# An antibody Fv against DOPA 4,5-dioxygenase

The binder covers a patch of DOPA 4,5-dioxygenase made of a long loop, a helix and neighboring strands. Acidic side chains are scattered across this surface, with hydrophobic ones along the loop.

Target sequence: MTAPRTYKYNSELAPKGFPREFDAHIYFDDSTRSFAASLREKALSAFQGQQVFTGELIPDAVGPHTQPMFEINFPRPLFTDVVLWLVRERGDLSVLVHQLTGDDHYDHTQAALRMGPQVALNYAAL

Starting Fv: VH: QVQLVQSGAEVKKPGASVKVSCKAFGYNFLANPIHWVRQAPGQGLEWVGWIYPHKGYTRYAQKFQGRVTMTRDTSISTAYMELSRLRSDDTAVYYCARYIYTGPKESLSWGQGTMVTVSS VL: DIQMTQSPSSVSASVGDRVTIACQASQYINNYLNWYQQRPGKAPQLLIYAASKLESGVPSRFSGSGSGTDFTLTINSLQPEDFATYYCQQNKNSRLTFGGGTKLEIK

Predicted complex (target, then binder):
């Protein structure tokens, strides 16, 4: 792993092929932008000091994402904590949670979980 | 403590390329988009584009599409803007700026600027 | 893109005067509007965010108002350090755009 991350994952302790790292994308629009901003601040507080990366709000469609979003990147040991936190706190926002396997198409399709209303992805951008 | 430090002034001939660097200090470089904004002498501020360091997503102003490339090196917390096929009207101070969100506040926090002069 | 029209382009005023600068967006931007001050040879600095909120350390003689498409920066009782150029900037979307600037000069 050569890219800088907020944490180091010990691959020697994880089974081969077992998902080690995840992104959550929390989508918003003009009417929910204020709520999304508040949710992001809550995430920073809730996971302070833990190996959780929380990105800035991006008020535009980027990459495969067809709505504005912010992301939370986290390791497998925190999956339950982060995912259950999102279930409780996301309100009406849609969330995409996916594995990071190195295969972007697989990650955003077969290796993805969704919360709330479906947000279409631009798979050509993967 | 938090700051963006840009590379030094450049003098280029028309047709050349320039690559300006912007090194981030005092925060998690990955988390915030870096915007590039330029200002020609005696002129106003002109948005060039942005890069999101974590994923490498970019957006460019239509005027610069095809001539600008924004990149980053996450290992040294540095963003880059490269502008090609330079013309004399590309002479400007080029700023990098960190997009900051703290609650309802969304704004730019600016580097010191890099003067790029294009002359024959 | 969202166009920002700023007026006037320049103002001559005296210390102690009150100055008002207008900014108009080409489409609805709610309160996603910032004001920056730029001194000669320096990078811009944030004065006002969310149309009306003062940045930390900005004197109370600065104020911002408006929402939607029409916005105003007001400077009460001008001081010598206020002679600079002022820009509005929208952040409704990621493709930021700036007003043309208002140069405030000493009379």

HC and LC denote the binder's heavy and light chains, and numbering is sequential along each chain. All structures and binding effects here are computed predictions, with nothing measured. Each trial makes a mutation in the reference, the best design so far, and is judged against it. Only improvements are carried forward.

## CDR-H2 and CDR-L3

Trial 1 makes HC Y57R in CDR-H2, where the tyrosine rests against target loop residues V62 and G63. The mutation is predicted to make the Fv bind far worse. Arginine only grazes G63, and HC W50, Y52 and K55 all lose some packing. The ring probably both covers the loop and steadies its neighbors.

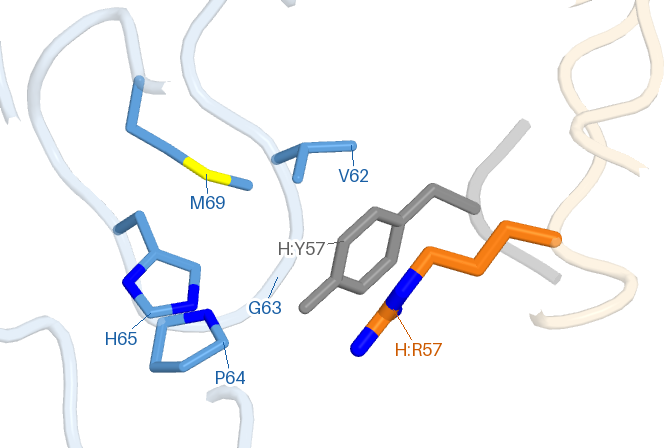
HC Y57R near target V62 and G63, with the old side chain gray, the new one orange and target residues blue. Each close-up shows one of several predicted models, with close polar atoms joined by dashes; the text follows the consensus of the predictions, so the two can differ.

Trial 2, LC K92P, replaces a CDR-L3 lysine that forms a salt bridge with target D30 and a backbone hydrogen bond with target R33. Affinity is estimated to be far lower than that of the reference. The variant cannot be placed reliably on the target, so its contacts are unknown. Proline removes the charge and may also distort the backbone.

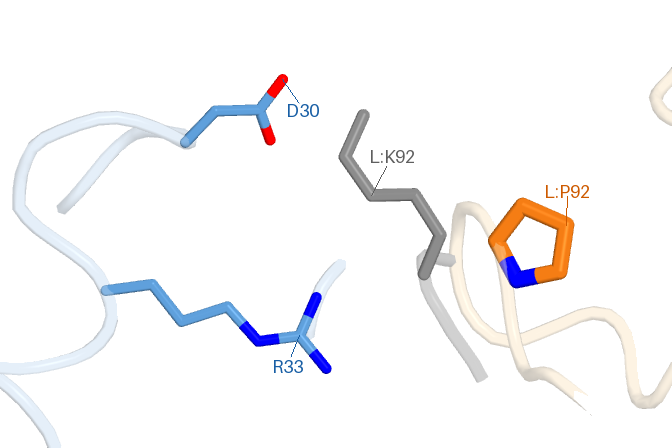
LC K92P laid onto the earlier design's pose, beside target D30 and R33.

## CDR-H1 and CDR-L1

Trial 3 makes HC N28D in CDR-H1, where the asparagine just brushes target F53. Predicted affinity stays essentially as it is, and the mutation is not kept. Aspartate makes the same glancing contact, suggesting a position too peripheral for the added charge to matter.

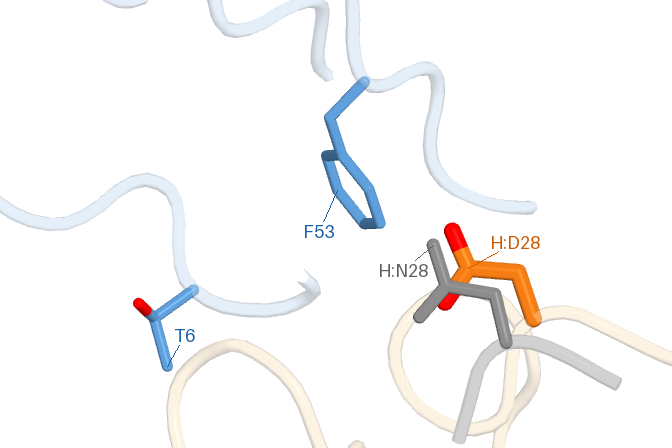
HC N28D with target T6 and F53.

Trial 4, HC A31N, changes an alanine that lies against target F53 and shares a backbone-to-backbone hydrogen bond with target E56. The modeled complex is destabilized. The hydrogen bond survives but the F53 contact goes, probably because a larger, polar side chain fits poorly where a methyl group meets the ring.

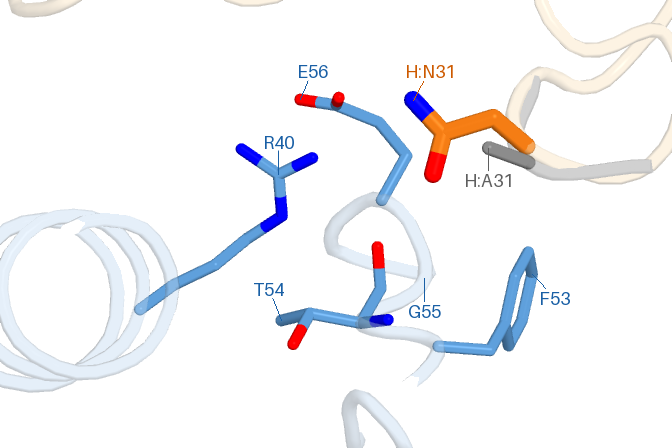
HC A31N with target R40, F53 and E56.

Trial 5 makes LC Y32F in CDR-L1, where the tyrosine leans on R33 of the target helix. The variant is predicted to bind better and becomes the reference. Phenylalanine meets R33 too, so the contacts do not explain the gain. Possibly the hydroxyl gives up water on binding without gaining a partner.

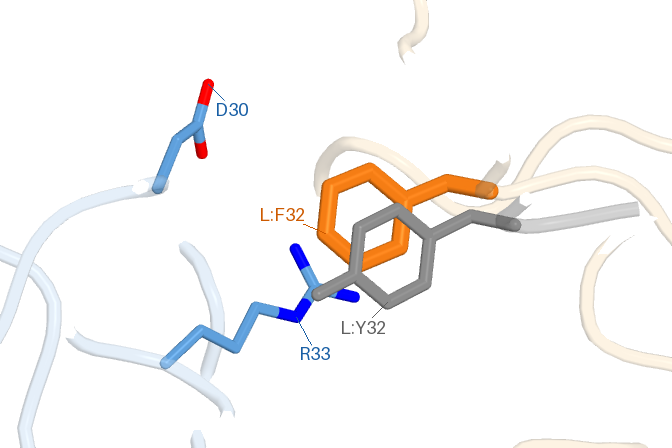
LC Y32F with target D30 and R33.

## CDR-H2 at the strands and loop

Trial 6, HC K55Y, replaces a lysine that forms salt bridges with target strand residues D23 and E71. With tyrosine in place, the Fv is expected to bind worse. The new residue hydrogen-bonds to both acids and still lies against E71, but neutral bonds seem a poor substitute for a complementary charge.

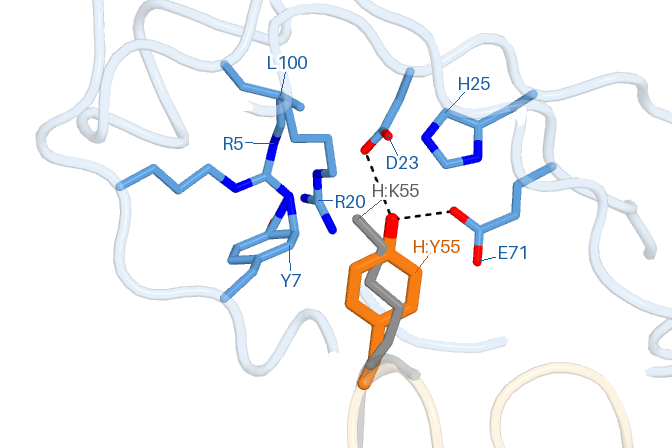
HC K55Y with target D23, H25 and E71.

Trial 7 makes HC W50V, at a tryptophan that covers target I58 and V62. The mutation makes predicted binding worse. Valine has no lasting contact with the target, and the binder shifts. New contacts appear, including HC L30 with target P15, but HC A31 loses its hold on target F53 and E56, and HC Y52 its hydrogen bond to target E71. The large ring likely helps seat the whole heavy chain.

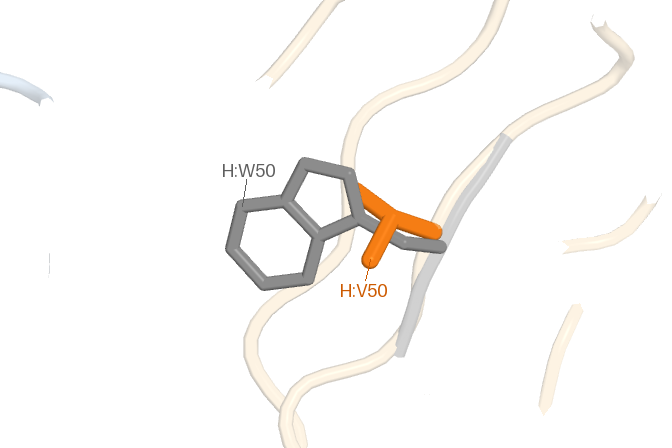
HC W50V, with the old binder laid onto the new pose and no target residue close enough to draw.

## CDR-L3 at the helix

Trial 8, LC N91D, alters a residue whose backbone hydrogen-bonds to target R33. Estimated affinity falls below that of the reference. The bond remains, and HC Y99 and Y101 gain contacts with target P59 and R33, respectively, leaving the loss unexplained. A nearby arginine evidently does not guarantee that an acid will help.

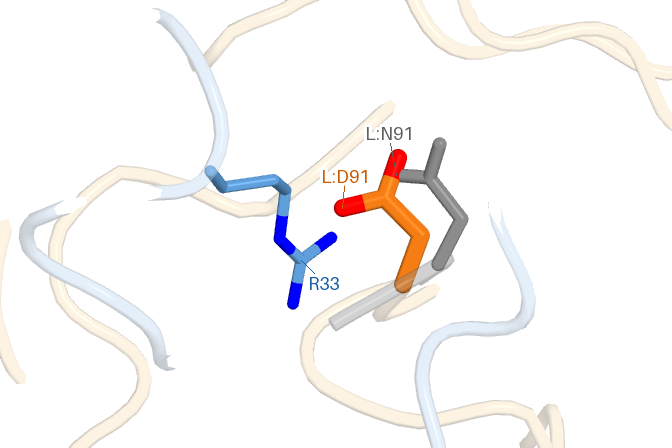
LC N91D with target R33.

## CDR-H2 and CDR-H3

Trial 9 makes HC Y52F. This tyrosine sits against target I58 and E71 and hydrogen-bonds to the latter. The mutation greatly weakens predicted affinity. Phenylalanine keeps I58 but loses E71, while LC F32 gains a contact with target D30. The hydroxyl's bond to the carboxylate appears to be an important anchor.

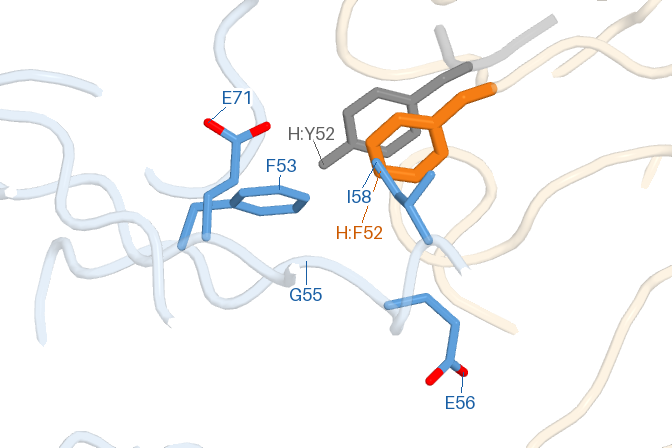
HC Y52F with target E56, I58 and E71.

Trial 10, HC Y101W, changes a CDR-H3 tyrosine that touches target E56 and L57. The modeled complex is about as stable as before, so tyrosine stays. Tryptophan keeps those contacts and also reaches target F28, R33, A37 and P59. The cost of accommodating its bulk may cancel the benefit of wider contact.

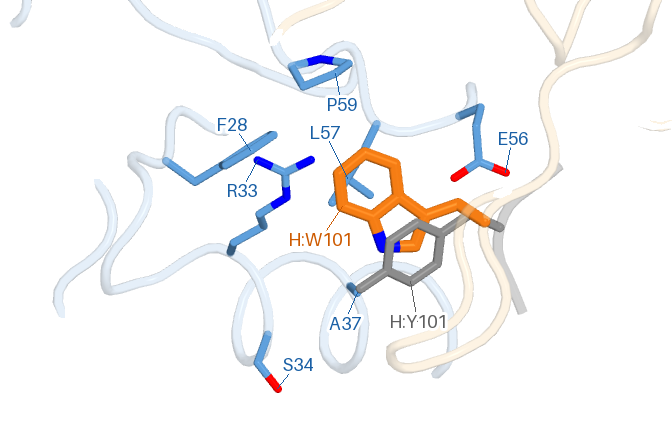
HC Y101W with target F28, R33, A37, E56, L57 and P59.

Trial 11 makes HC K55E, at the lysine paired with target D23 and E71. The variant is predicted to bind far worse. Glutamate lies close to both acids and the binder shifts, consistent with repulsion taking the place of attraction.

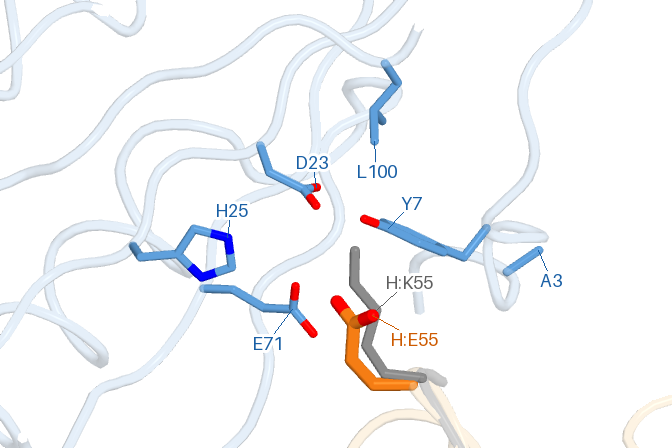
HC K55E with target D23, H25 and E71.

Trial 12, HC I100S, replaces a CDR-H3 isoleucine that only skims target E56. With serine in place, the Fv is expected to bind better, and the mutation joins LC Y32F in the reference. Serine also makes little contact, but its neighbors change. HC Y99 now meets target E56 and P59, HC Y101 trades packing against target E56 for R33, and HC E106 loses its salt bridge to target R33. The benefit is probably indirect, with a small polar residue letting the loop settle differently.

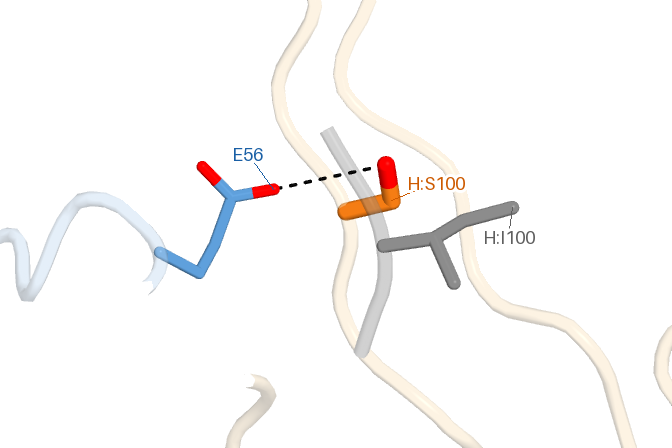
HC I100S with target E56.

Trial 13 applies HC Y52F to this new reference, where the tyrosine still touches target I58 and hydrogen-bonds to target E71. The mutation makes computed binding worse, though by less than in trial 9. This time the ring stays against both residues, which points more directly to the missing hydrogen bond as the cause.

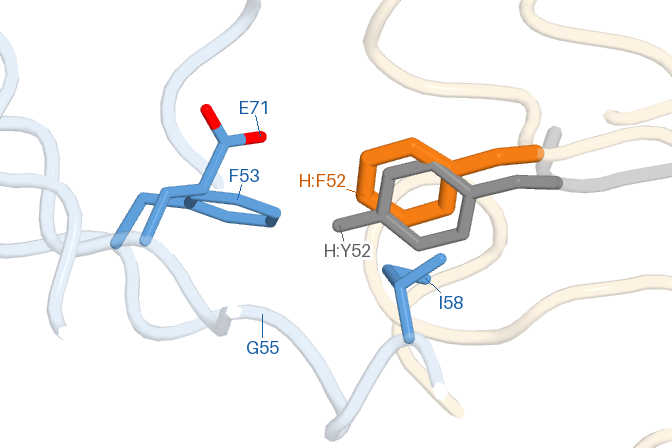
HC Y52F with target F53, I58 and E71.

Trial 14 applies HC K55E to the same reference, whose lysine still bridges target D23 and E71. Affinity is estimated to be lower, a smaller drop than in trial 11. Glutamate touches target Y7 and E71, and HC P33 gains a contact with target I58. This packing may soften the penalty, but the like charges remain close.

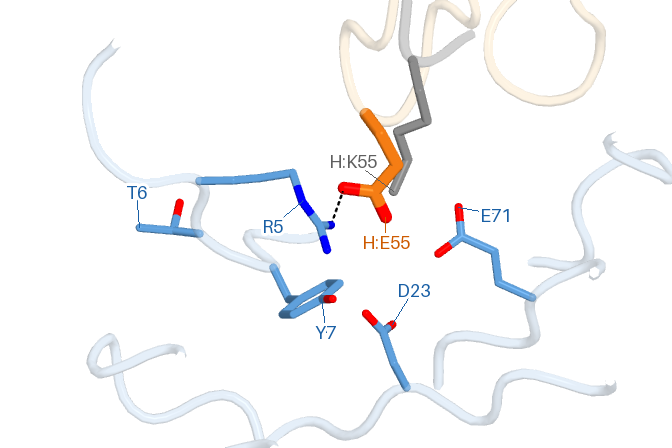
HC K55E with target Y7, D23 and E71.

Trial 15 makes HC Y101G. The tyrosine now lies against target R33, A37 and L57, and its backbone hydrogen-bonds to target E56. Predicted affinity is about unchanged, and the reference stands. Glycine keeps only the backbone bond, and HC Y99 loses its packing. In exchange, HC N32 hydrogen-bonds to target E56, the HC G103 backbone bonds to target E41, and HC E106 regains target R33. These polar contacts plausibly offset the missing ring.

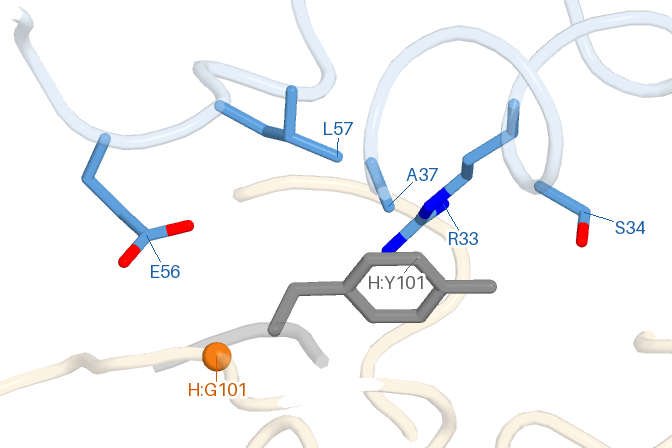
HC Y101G with target R33, A37, E56 and L57.

Trial 16, HC Y101V, starts from the same tyrosine and the same contacts. The modeled complex is stabilized, and the mutation is kept. Valine retains the backbone bond and nestles against target E56 and L57. The bond from HC G103 to target E41 and the bridge from HC E106 to target R33 return, while HC Y99 keeps its packing. Valine may be small enough to allow these polar contacts, unlike the aromatics, while supplying packing that glycine cannot.

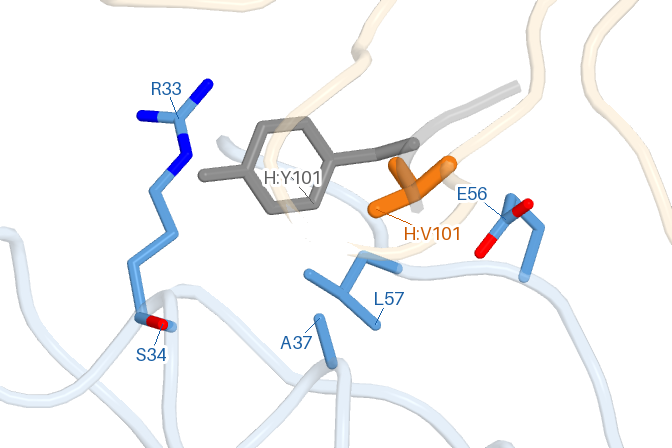
HC Y101V with target R33, A37, E56 and L57.

## The whole interface

The best design of the series is LC Y32F + HC I100S + HC Y101V. It is predicted to bind far better than the start, and its interface is modeled with confidence.

Final Fv: VH: QVQLVQSGAEVKKPGASVKVSCKAFGYNFLANPIHWVRQAPGQGLEWVGWIYPHKGYTRYAQKFQGRVTMTRDTSISTAYMELSRLRSDDTAVYYCARYSVTGPKESLSWGQGTMVTVSS VL: DIQMTQSPSSVSASVGDRVTIACQASQYINNFLNWYQQRPGKAPQLLIYAASKLESGVPSRFSGSGSGTDFTLTINSLQPEDFATYYCQQNKNSRLTFGGGTKLEIK

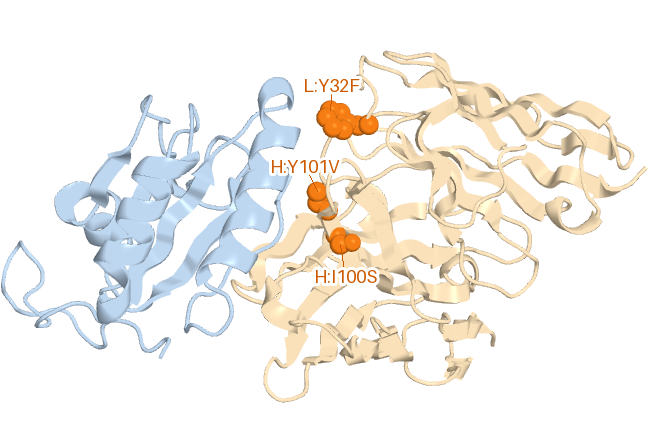
The final complex, with the target pale blue, the binder pale orange and side chains that differ from the start as orange spheres.

At the target's acidic strands, the predictions favor a positive charge at HC 55 facing D23 and E71, and a tyrosine at HC 52 whose hydroxyl reaches E71. Along the target loop, they favor aromatic rings at HC 50 and 57 over I58 and V62, and a small alanine at HC 31 against F53. HC H54 and R59 also bond to target E71 and D60, respectively, although neither is varied here.

At the target helix, the predictions favor phenylalanine at LC 32 against R33, lysine at LC 92 opposite D30, and asparagine over aspartate at LC 91. In CDR-H3 they favor compact residues, serine at HC 100 and valine at HC 101, where extra bulk brings no computed gain.

The changes to avoid, on these predictions, are removing or reversing the charge at HC 55, dropping the hydroxyl at HC 52, shrinking HC 50, and placing asparagine at HC 31, arginine at HC 57 or proline at LC 92.